A minibinder against the RWD domain of mouse RWD domain-containing protein 1

The binder covers a surface of helices and loops on the RWD domain of mouse RWD domain-containing protein 1, where hydrophobic side chains lie among acidic and polar ones. Two binder helices face this surface.

Target sequence: NELEALESIYPDSFTVLSESPPSFTITVTSEAGENDETVQTTLKFTYSEKYPDETPLYEIFSQENLEDNDVSDILKLLALQAEENLGMVMIFTLVTAVQEKLNEI

Starting binder sequence: QSPRARLSRMRRYRQLKKQEARMKKKLSKYQSIGGKSPDDLDMIAILEHHLAVVRERIRKLLQ

In silico complex, binder last:
Amino acid sequence: NELEALESIYPDSFTVLSESPPSFTITVTSEAGENDETVQTTLKFTYSEKYPDETPLYEIFSQENLEDNDVSDILKLLALQAEENLGMVMIFTLVTAVQEKLNEI
Amino acid sequence: QSPRARLSRMRRYRQLKKQEARMKKKLSKYQSIGGKSPDDLDMIAILEHHLAVVRERIRKLLQ
Repeated sequence: NELEALESIYPDSFTVLSESPPSFTITVTSEAGENDETVQTTLKFTYSEKYPDETPLYEIFSQENLEDNDVSDILKLLALQAEENLGMVMIFTLVTAVQEKLNEI
Repeated sequence: QSPRARLSRMRRYRQLKKQEARMKKKLSKYQSIGGKSPDDLDMIAILEHHLAVVRERIRKLLQ
């Protein structure tokens, strides 16, 4: 069960919002950069009816220290990664891609 | 490579290695269970997939 795996992997940053349809958030924080600053975003996912044969619904639930263009880039990244991973459970892959993106900012 | 690009690459590498270590620890926990349920087997399969994702990302980063 993907949700159980996500909860196990992200115990402090995974939060269930709804069970029907499954909806949850995962908060992603960058590694500390110069001056010990970090950027953070909370991603909300909702399983579509045919997930993982369809992309999940995703949105930026909240953010800290991100500019509008960073938010736009994250949404574009999520769209591309989700399409690339159709047919397989993908939430971990999507979150990992976002974590790498935050570490580039 | 520029210094900024190297720093970004190092930050991504550190994050991925932390994820790899976490996945390995969790997978080891499930693999040690005697009398595995179908749910335990499903979890093992998912964690193996996650570990493969992380390792591929590390491999690409090191190219």

All structures and binding effects here are computed rather than measured. Each mutant is made from the working design, the best binder so far, and mutations carry forward only where stated.

In the binder's first helix, Ser8 grazes the target, while Arg12 rests on target Glu100 and forms a salt bridge with Glu104. Where does the Ser8His, Arg12Thr mutant stand relative to the working design? Probably behind it in predicted binding. His8 hydrogen-bonds to the target backbone and Thr12 to target Asn103, but these bonds may not repay the lost charge pair.

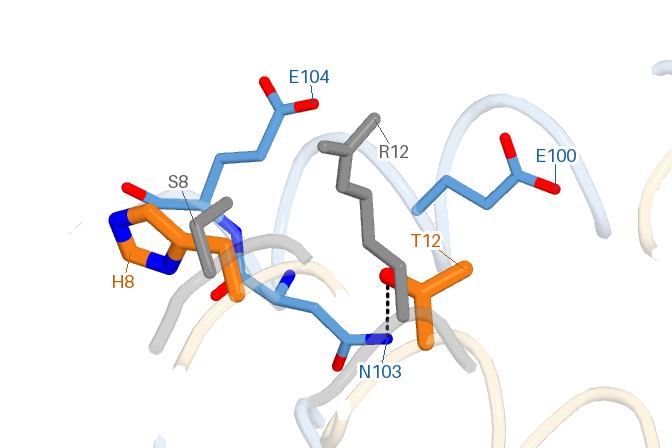
Ser8His and Arg12Thr, with old side chains in gray, new ones in orange, and target Glu100, Asn103 and Glu104 in blue. Here and below, any dashes link polar atoms that lie close in one sampled model; the description keeps to bonds found in a majority of the models.

His49, in the binder's second helix, lies against target Met88. Is His49Asn cause for worry? Probably so, as binding is predicted to worsen. Asn49 makes no lasting contact, which suggests that the small amide cannot replace the ring against methionine.

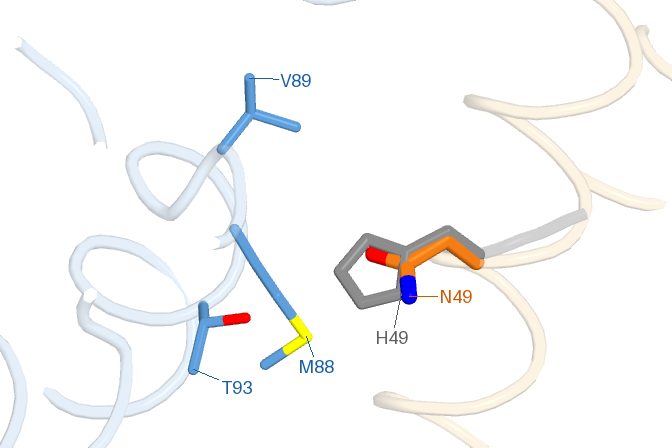
His49Asn with target Met88, Val89 and Thr93.

Farther along that helix, Arg57 touches target Ala97 and pairs with Glu100. What is the expected outcome of Arg57Asn? Roughly unchanged binding. Asn57 only brushes target Thr96 and Glu100. The salt bridge may matter little, or new contacts between binder Arg4 and target Glu34 may compensate.

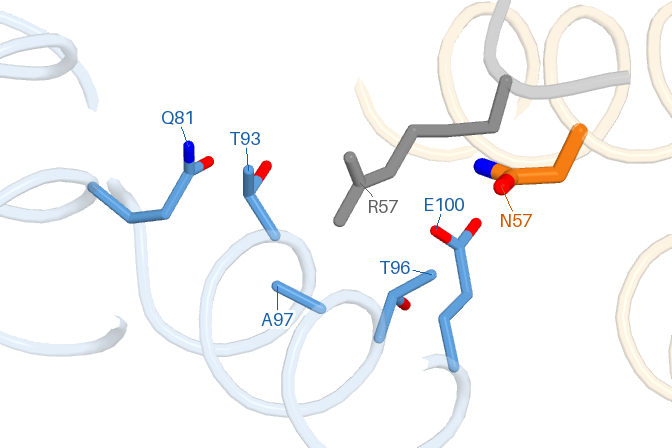
Arg57Asn with target Thr96, Ala97 and Glu100.

Arg12Ala trims the first-helix side chain that meets target Glu100 and Glu104. Would this mutant be preferred? No, the working design is predicted to bind better. Ala12 scarcely reaches target Asn103, and binder Arg14 also loses its salt bridge to target Glu31. Both replacements of Arg12 suggest that its charge is useful in this setting.

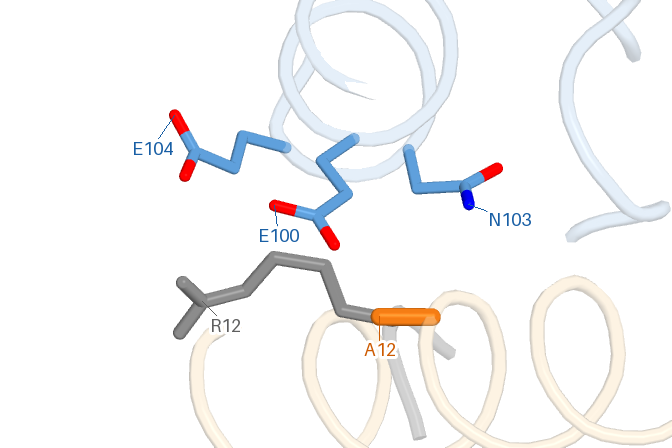
Arg12Ala with target Glu100, Asn103 and Glu104.

Across both helices, binder Leu16 contacts target Glu100, Gln19 skims target Tyr10 and Phe92, Met43 covers target Glu4 and Ala5, and His49 meets target Met88. Does binding go down after Leu16Arg, Gln19Ser, Met43Lys and His49Val? Yes, it is predicted to fall sharply. The mutant cannot be placed reliably on the target, so its contacts offer no explanation and no single mutation can be blamed.

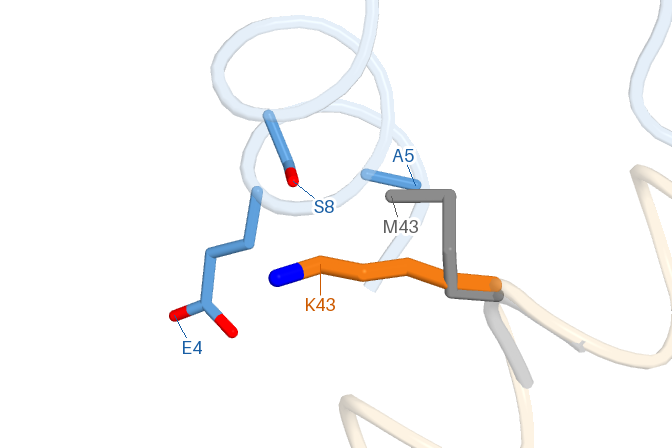
Met43Lys with target Glu4, Ala5 and Ser8, the old binder overlaid on the new pose.

Met23, in the first helix, sits against target Ile9 and Phe92. Would Met23Gln make a stronger or weaker binder? A much stronger one by prediction, and it becomes the working design. Gln23 touches the same residues and a few contacts elsewhere disappear, so the contacts do not explain the gain.

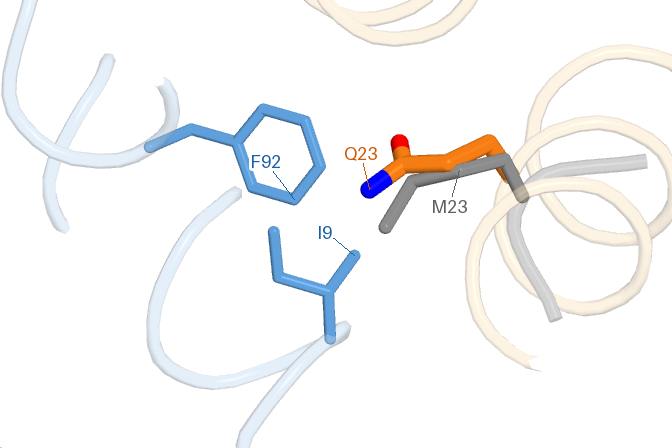
Met23Gln with target Ile9 and Phe92.

Binder Gln23 now rests on target Ile9 and Phe92, and His50 in the second helix also touches that phenylalanine. Where does Gln23Met with His50Tyr rank? Ahead in predicted binding, and both mutations are kept. Met23 retains the same partners. Tyr50 lies against target Glu2, Val89 and Phe92, and hydrogen-bonds to Glu2 and the backbone of Met90, Ile91 and Phe92. This mutant differs from the start only by His50Tyr, so tyrosine earns the credit for the gain over the start. Its ring probably fills a hydrophobic space while its hydroxyl reaches polar partners that histidine cannot.

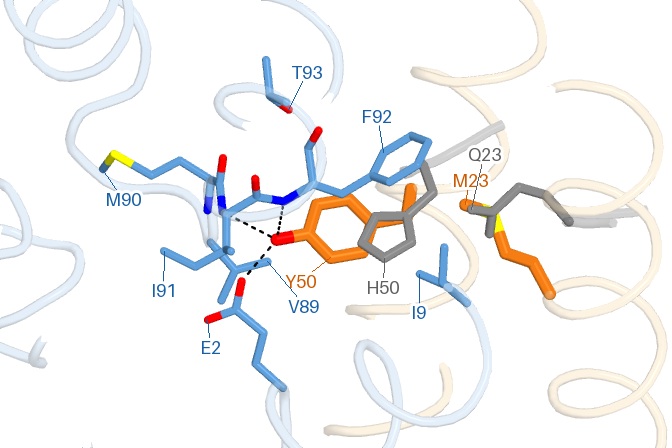
Gln23Met and His50Tyr with target Glu2, Ile9 and Val89 through Thr93.

Val54, in the second helix, also touches target Phe92. Should Val54Phe raise concern? Yes, binding is predicted to worsen greatly. Phe54 still meets that ring, but binder Gln19 loses its hold on target Ile9 and Phe92. The larger side chain probably crowds a closely fitted patch.

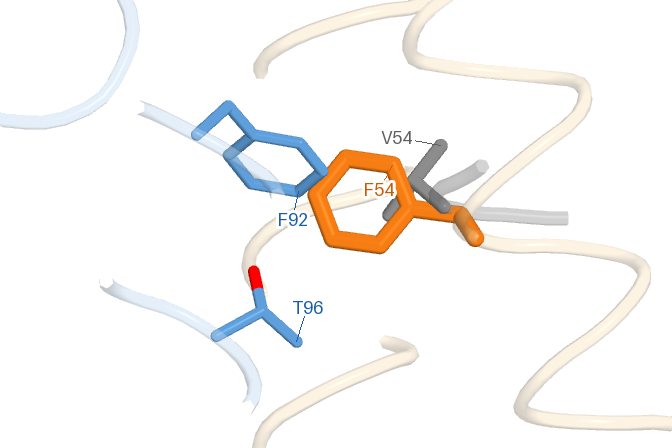
Val54Phe with target Phe92 and Thr96.

Binder Ser8 grazes target Glu31, Lys26 bonds to target Glu4 and Ser8, Met43 covers target Asn1, Glu4 and Ala5, and Tyr50 holds its hydrogen-bond network. What is expected of Ser8Asn, Lys26His, Met43Asn and Tyr50Ile together? Greatly diminished binding. Asn8 and His26 hardly reach the target, Asn43 bonds to the backbone of target Asn1, and Ile50 touches target Val89 and Phe92 without hydrogen bonds. Losing the tyrosine's bonds and the lysine's salt bridge may both contribute.

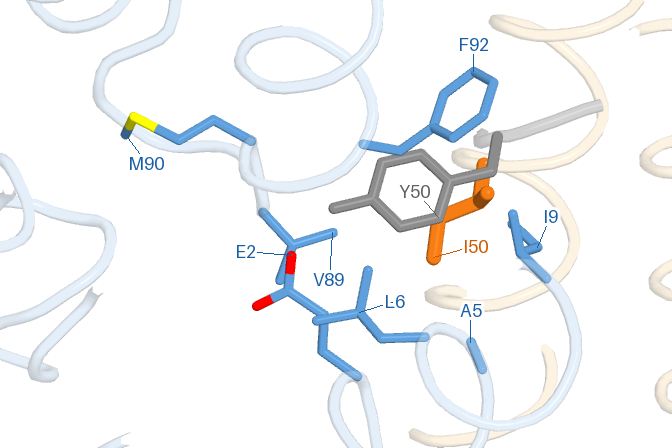
Tyr50Ile with target Glu2, Val89, Met90 and Phe92.

In the second helix, Met43 lies on target Asn1, Glu4 and Ala5, and Val53 on target Phe92. Would Met43Tyr with Val53Phe be preferred? No, the working design is predicted to bind far better. Tyr43 gains a hydrogen bond to target Ser8, and Phe53 spreads over target Phe92, Thr93 and Thr96. However, the binder shifts and gives up contacts along its first helix, perhaps displaced by the added bulk.

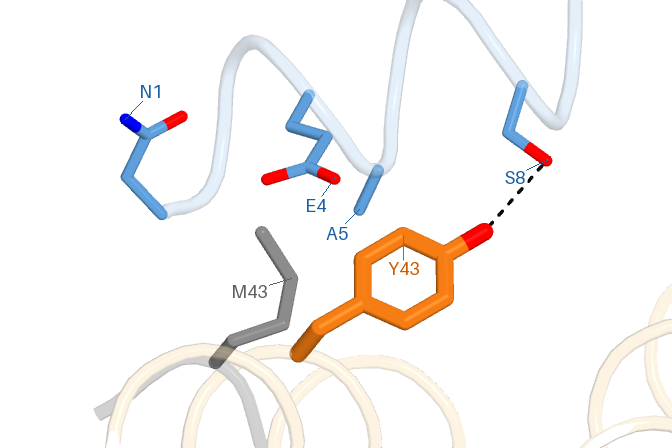
Met43Tyr with target Asn1, Glu4, Ala5 and Ser8.

Binder Ser8 has little contact beyond brushing target Glu31, while Ile46 in the second helix touches target Asn1, Glu2 and Val89. Does binding drop after Ser8Lys and Ile46Asn? No, it is predicted to stay about level. Lys8 reaches target Ala32, Gly33 and the backbone of Asn103, while Asn46 keeps only target Val89. A gain and a loss may cancel.

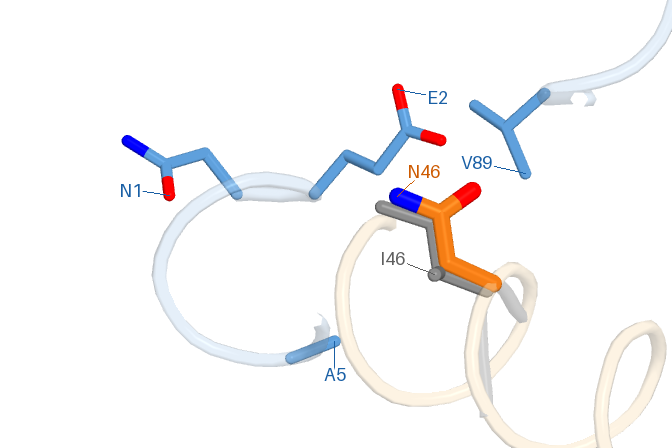
Ile46Asn with target Asn1, Glu2, Ala5 and Val89.

Binder Ser8 and Arg11 sit by target Glu31, Gln19 rests on target Ile9 and Phe92, and Tyr50 bonds to target Glu2 and nearby backbone. Would Ser8Lys, Arg11His, Gln19Ser and Tyr50Leu give a stronger or weaker binder? Weaker, as modelled. Lys8 bonds to the backbone of target Asn103 and His11 keeps target Glu31, but Ser19 and Leu50 touch only target Phe92. The missing tyrosine network is a plausible cause, though it is not isolated here.

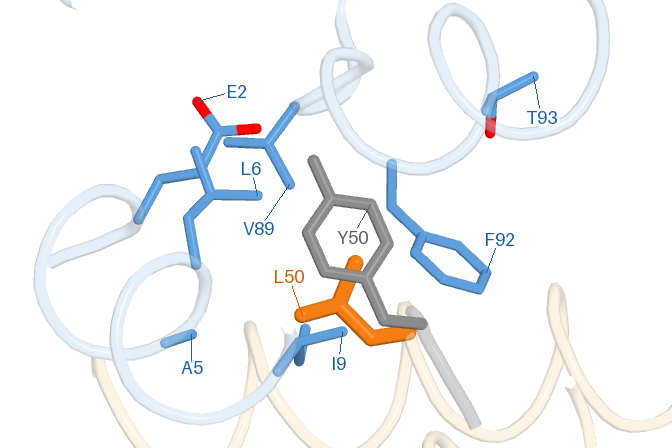
Tyr50Leu with target Glu2, Ile9, Val89 and Phe92.

Arg22 in the first helix lies along target Ser8, Ile9 and Pro11. In the second, Ile46 and Tyr50 share target Glu2 and Val89, and Leu47 skims target Ala5. Where does a mutant with Arg22Met, Ile46Arg, Leu47Phe and Tyr50Asn stand? Far behind in predicted binding. No dependable bound arrangement emerges, so the cause cannot be read from contacts.

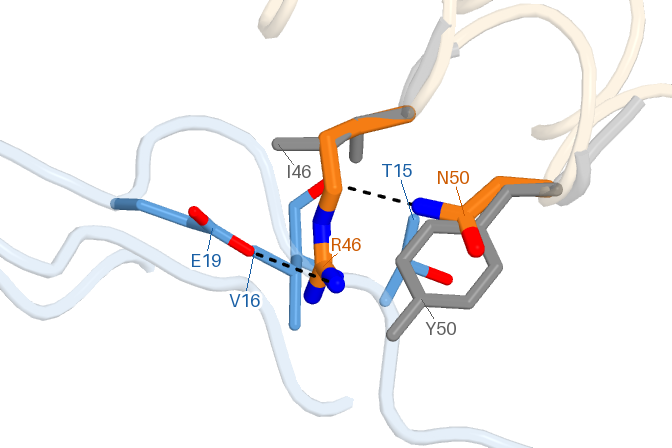
Tyr50Asn and Ile46Arg with target Thr15, Val16 and Glu19, the old binder overlaid on the new pose.

In the first helix, Ser8 and Arg11 lie by target Glu31, while Arg12 and Gln15 now contact target Gln99. Are Ser8Lys, Arg11Asn, Arg12Ala and Gln15Arg a threat to binding? No, they are predicted to enhance it, and all are kept. Lys8 and Asn11 hydrogen-bond to the target backbone at Asn103 and Ala32, respectively. Ala12 touches target Glu31, and Arg15 forms a salt bridge with it while still resting on target Gln99. The set seems to suit this acidic loop, though no member can be credited alone. Arg12Ala may cost less than before because Arg12 already lacks its salt bridge to target Glu104.

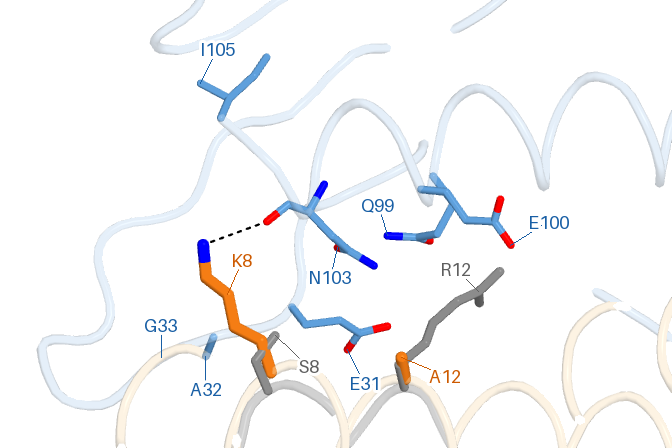
Ser8Lys and Arg12Ala with target Glu31, Gly33, Gln99 and Asn103.

Binder Lys8 touches target Glu31, Gly33 and Asn103, while Arg57 rests on target Thr96 and pairs with Glu100. What is the expected outcome of Lys8Gln with Arg57His? About the same binding. Gln8 keeps the backbone bond to target Asn103, and His57 touches target Thr96 and hydrogen-bonds to Glu100. Polar contacts appear sufficient here without a full positive charge.

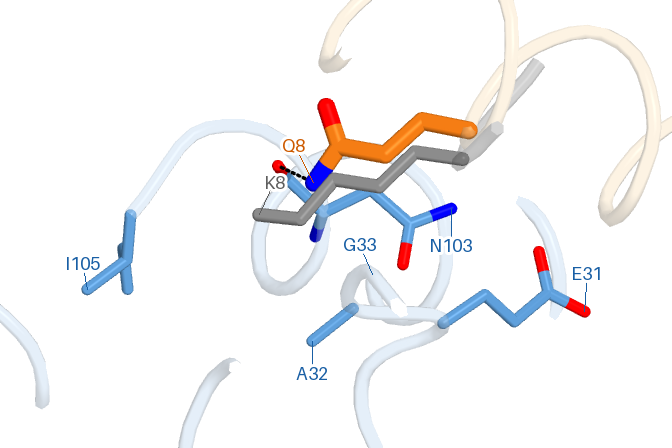
Lys8Gln with target Glu31, Gly33 and Asn103.

Binder Arg15 pairs with target Glu31, Met23 covers target Ile9 and Phe92, Asp39 in the second helix has no stable partner, and His49 meets target Met88 and Val89. Would a mutant with Arg15Lys, Met23Trp, Asp39Gln and His49Val be preferred? No, the working design is predicted to bind far better. The mutant's placement is too uncertain to interpret. Every mutant lacking His49 falls behind, which hints at a role for it, but the bulky tryptophan could also contribute.

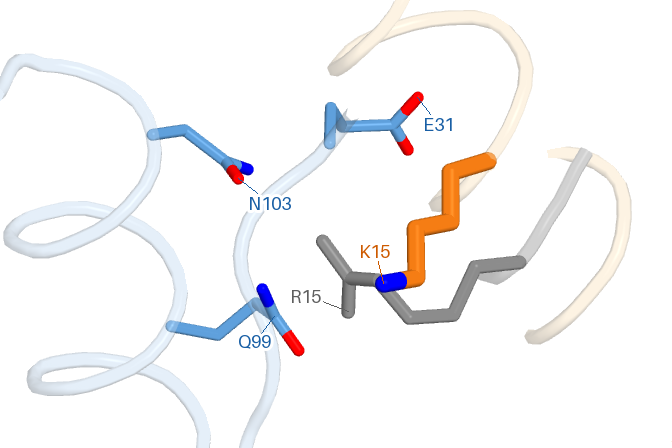
Arg15Lys with target Glu31, Gln99 and Asn103.

The best design overall carries Ser8Lys, Arg11Asn, Arg12Ala, Gln15Arg and His50Tyr. It is predicted to bind far better than the start, with a confidently modelled interface.

Final binder sequence: QSPRARLKRMNAYRRLKKQEARMKKKLSKYQSIGGKSPDDLDMIAILEHYLAVVRERIRKLLQ

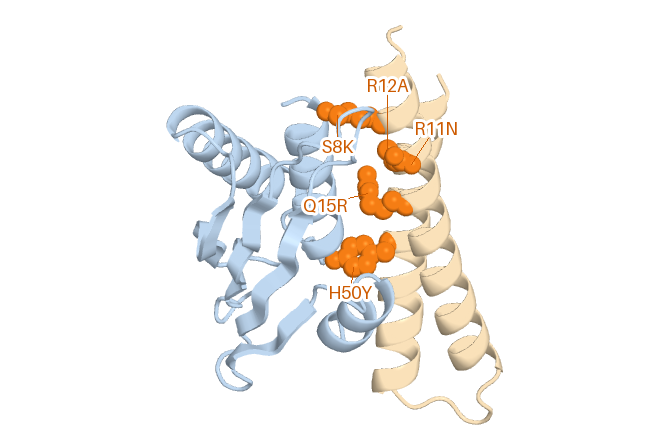
The final complex, with the target in pale blue, the binder in pale orange and side chains that differ from the start as orange spheres.

The predictions favor a binder centred on Tyr50, whose ring meets target Val89 and Phe92 and which hydrogen-bonds to target Glu2 and nearby backbone. Around it, they favor moderately sized side chains: Gln19 and Met23 over target Ile9 and Phe92, compact valines at binder positions 53 and 54, and His49 against target Met88. Glutamine at binder position 23 is strongly favored alongside His50 but is untested with Tyr50.

At the edges, the favored design pairs Arg15 with target Glu31 and Lys26 with target Glu4, and uses polar side chains at binder positions 8 and 11 to reach the target backbone. Binder position 57 tolerates other polar residues. The predictions argue against phenylalanine at position 54 and, less directly, against added aromatic bulk at positions 23, 43 and 53 or giving up His49 or Tyr50.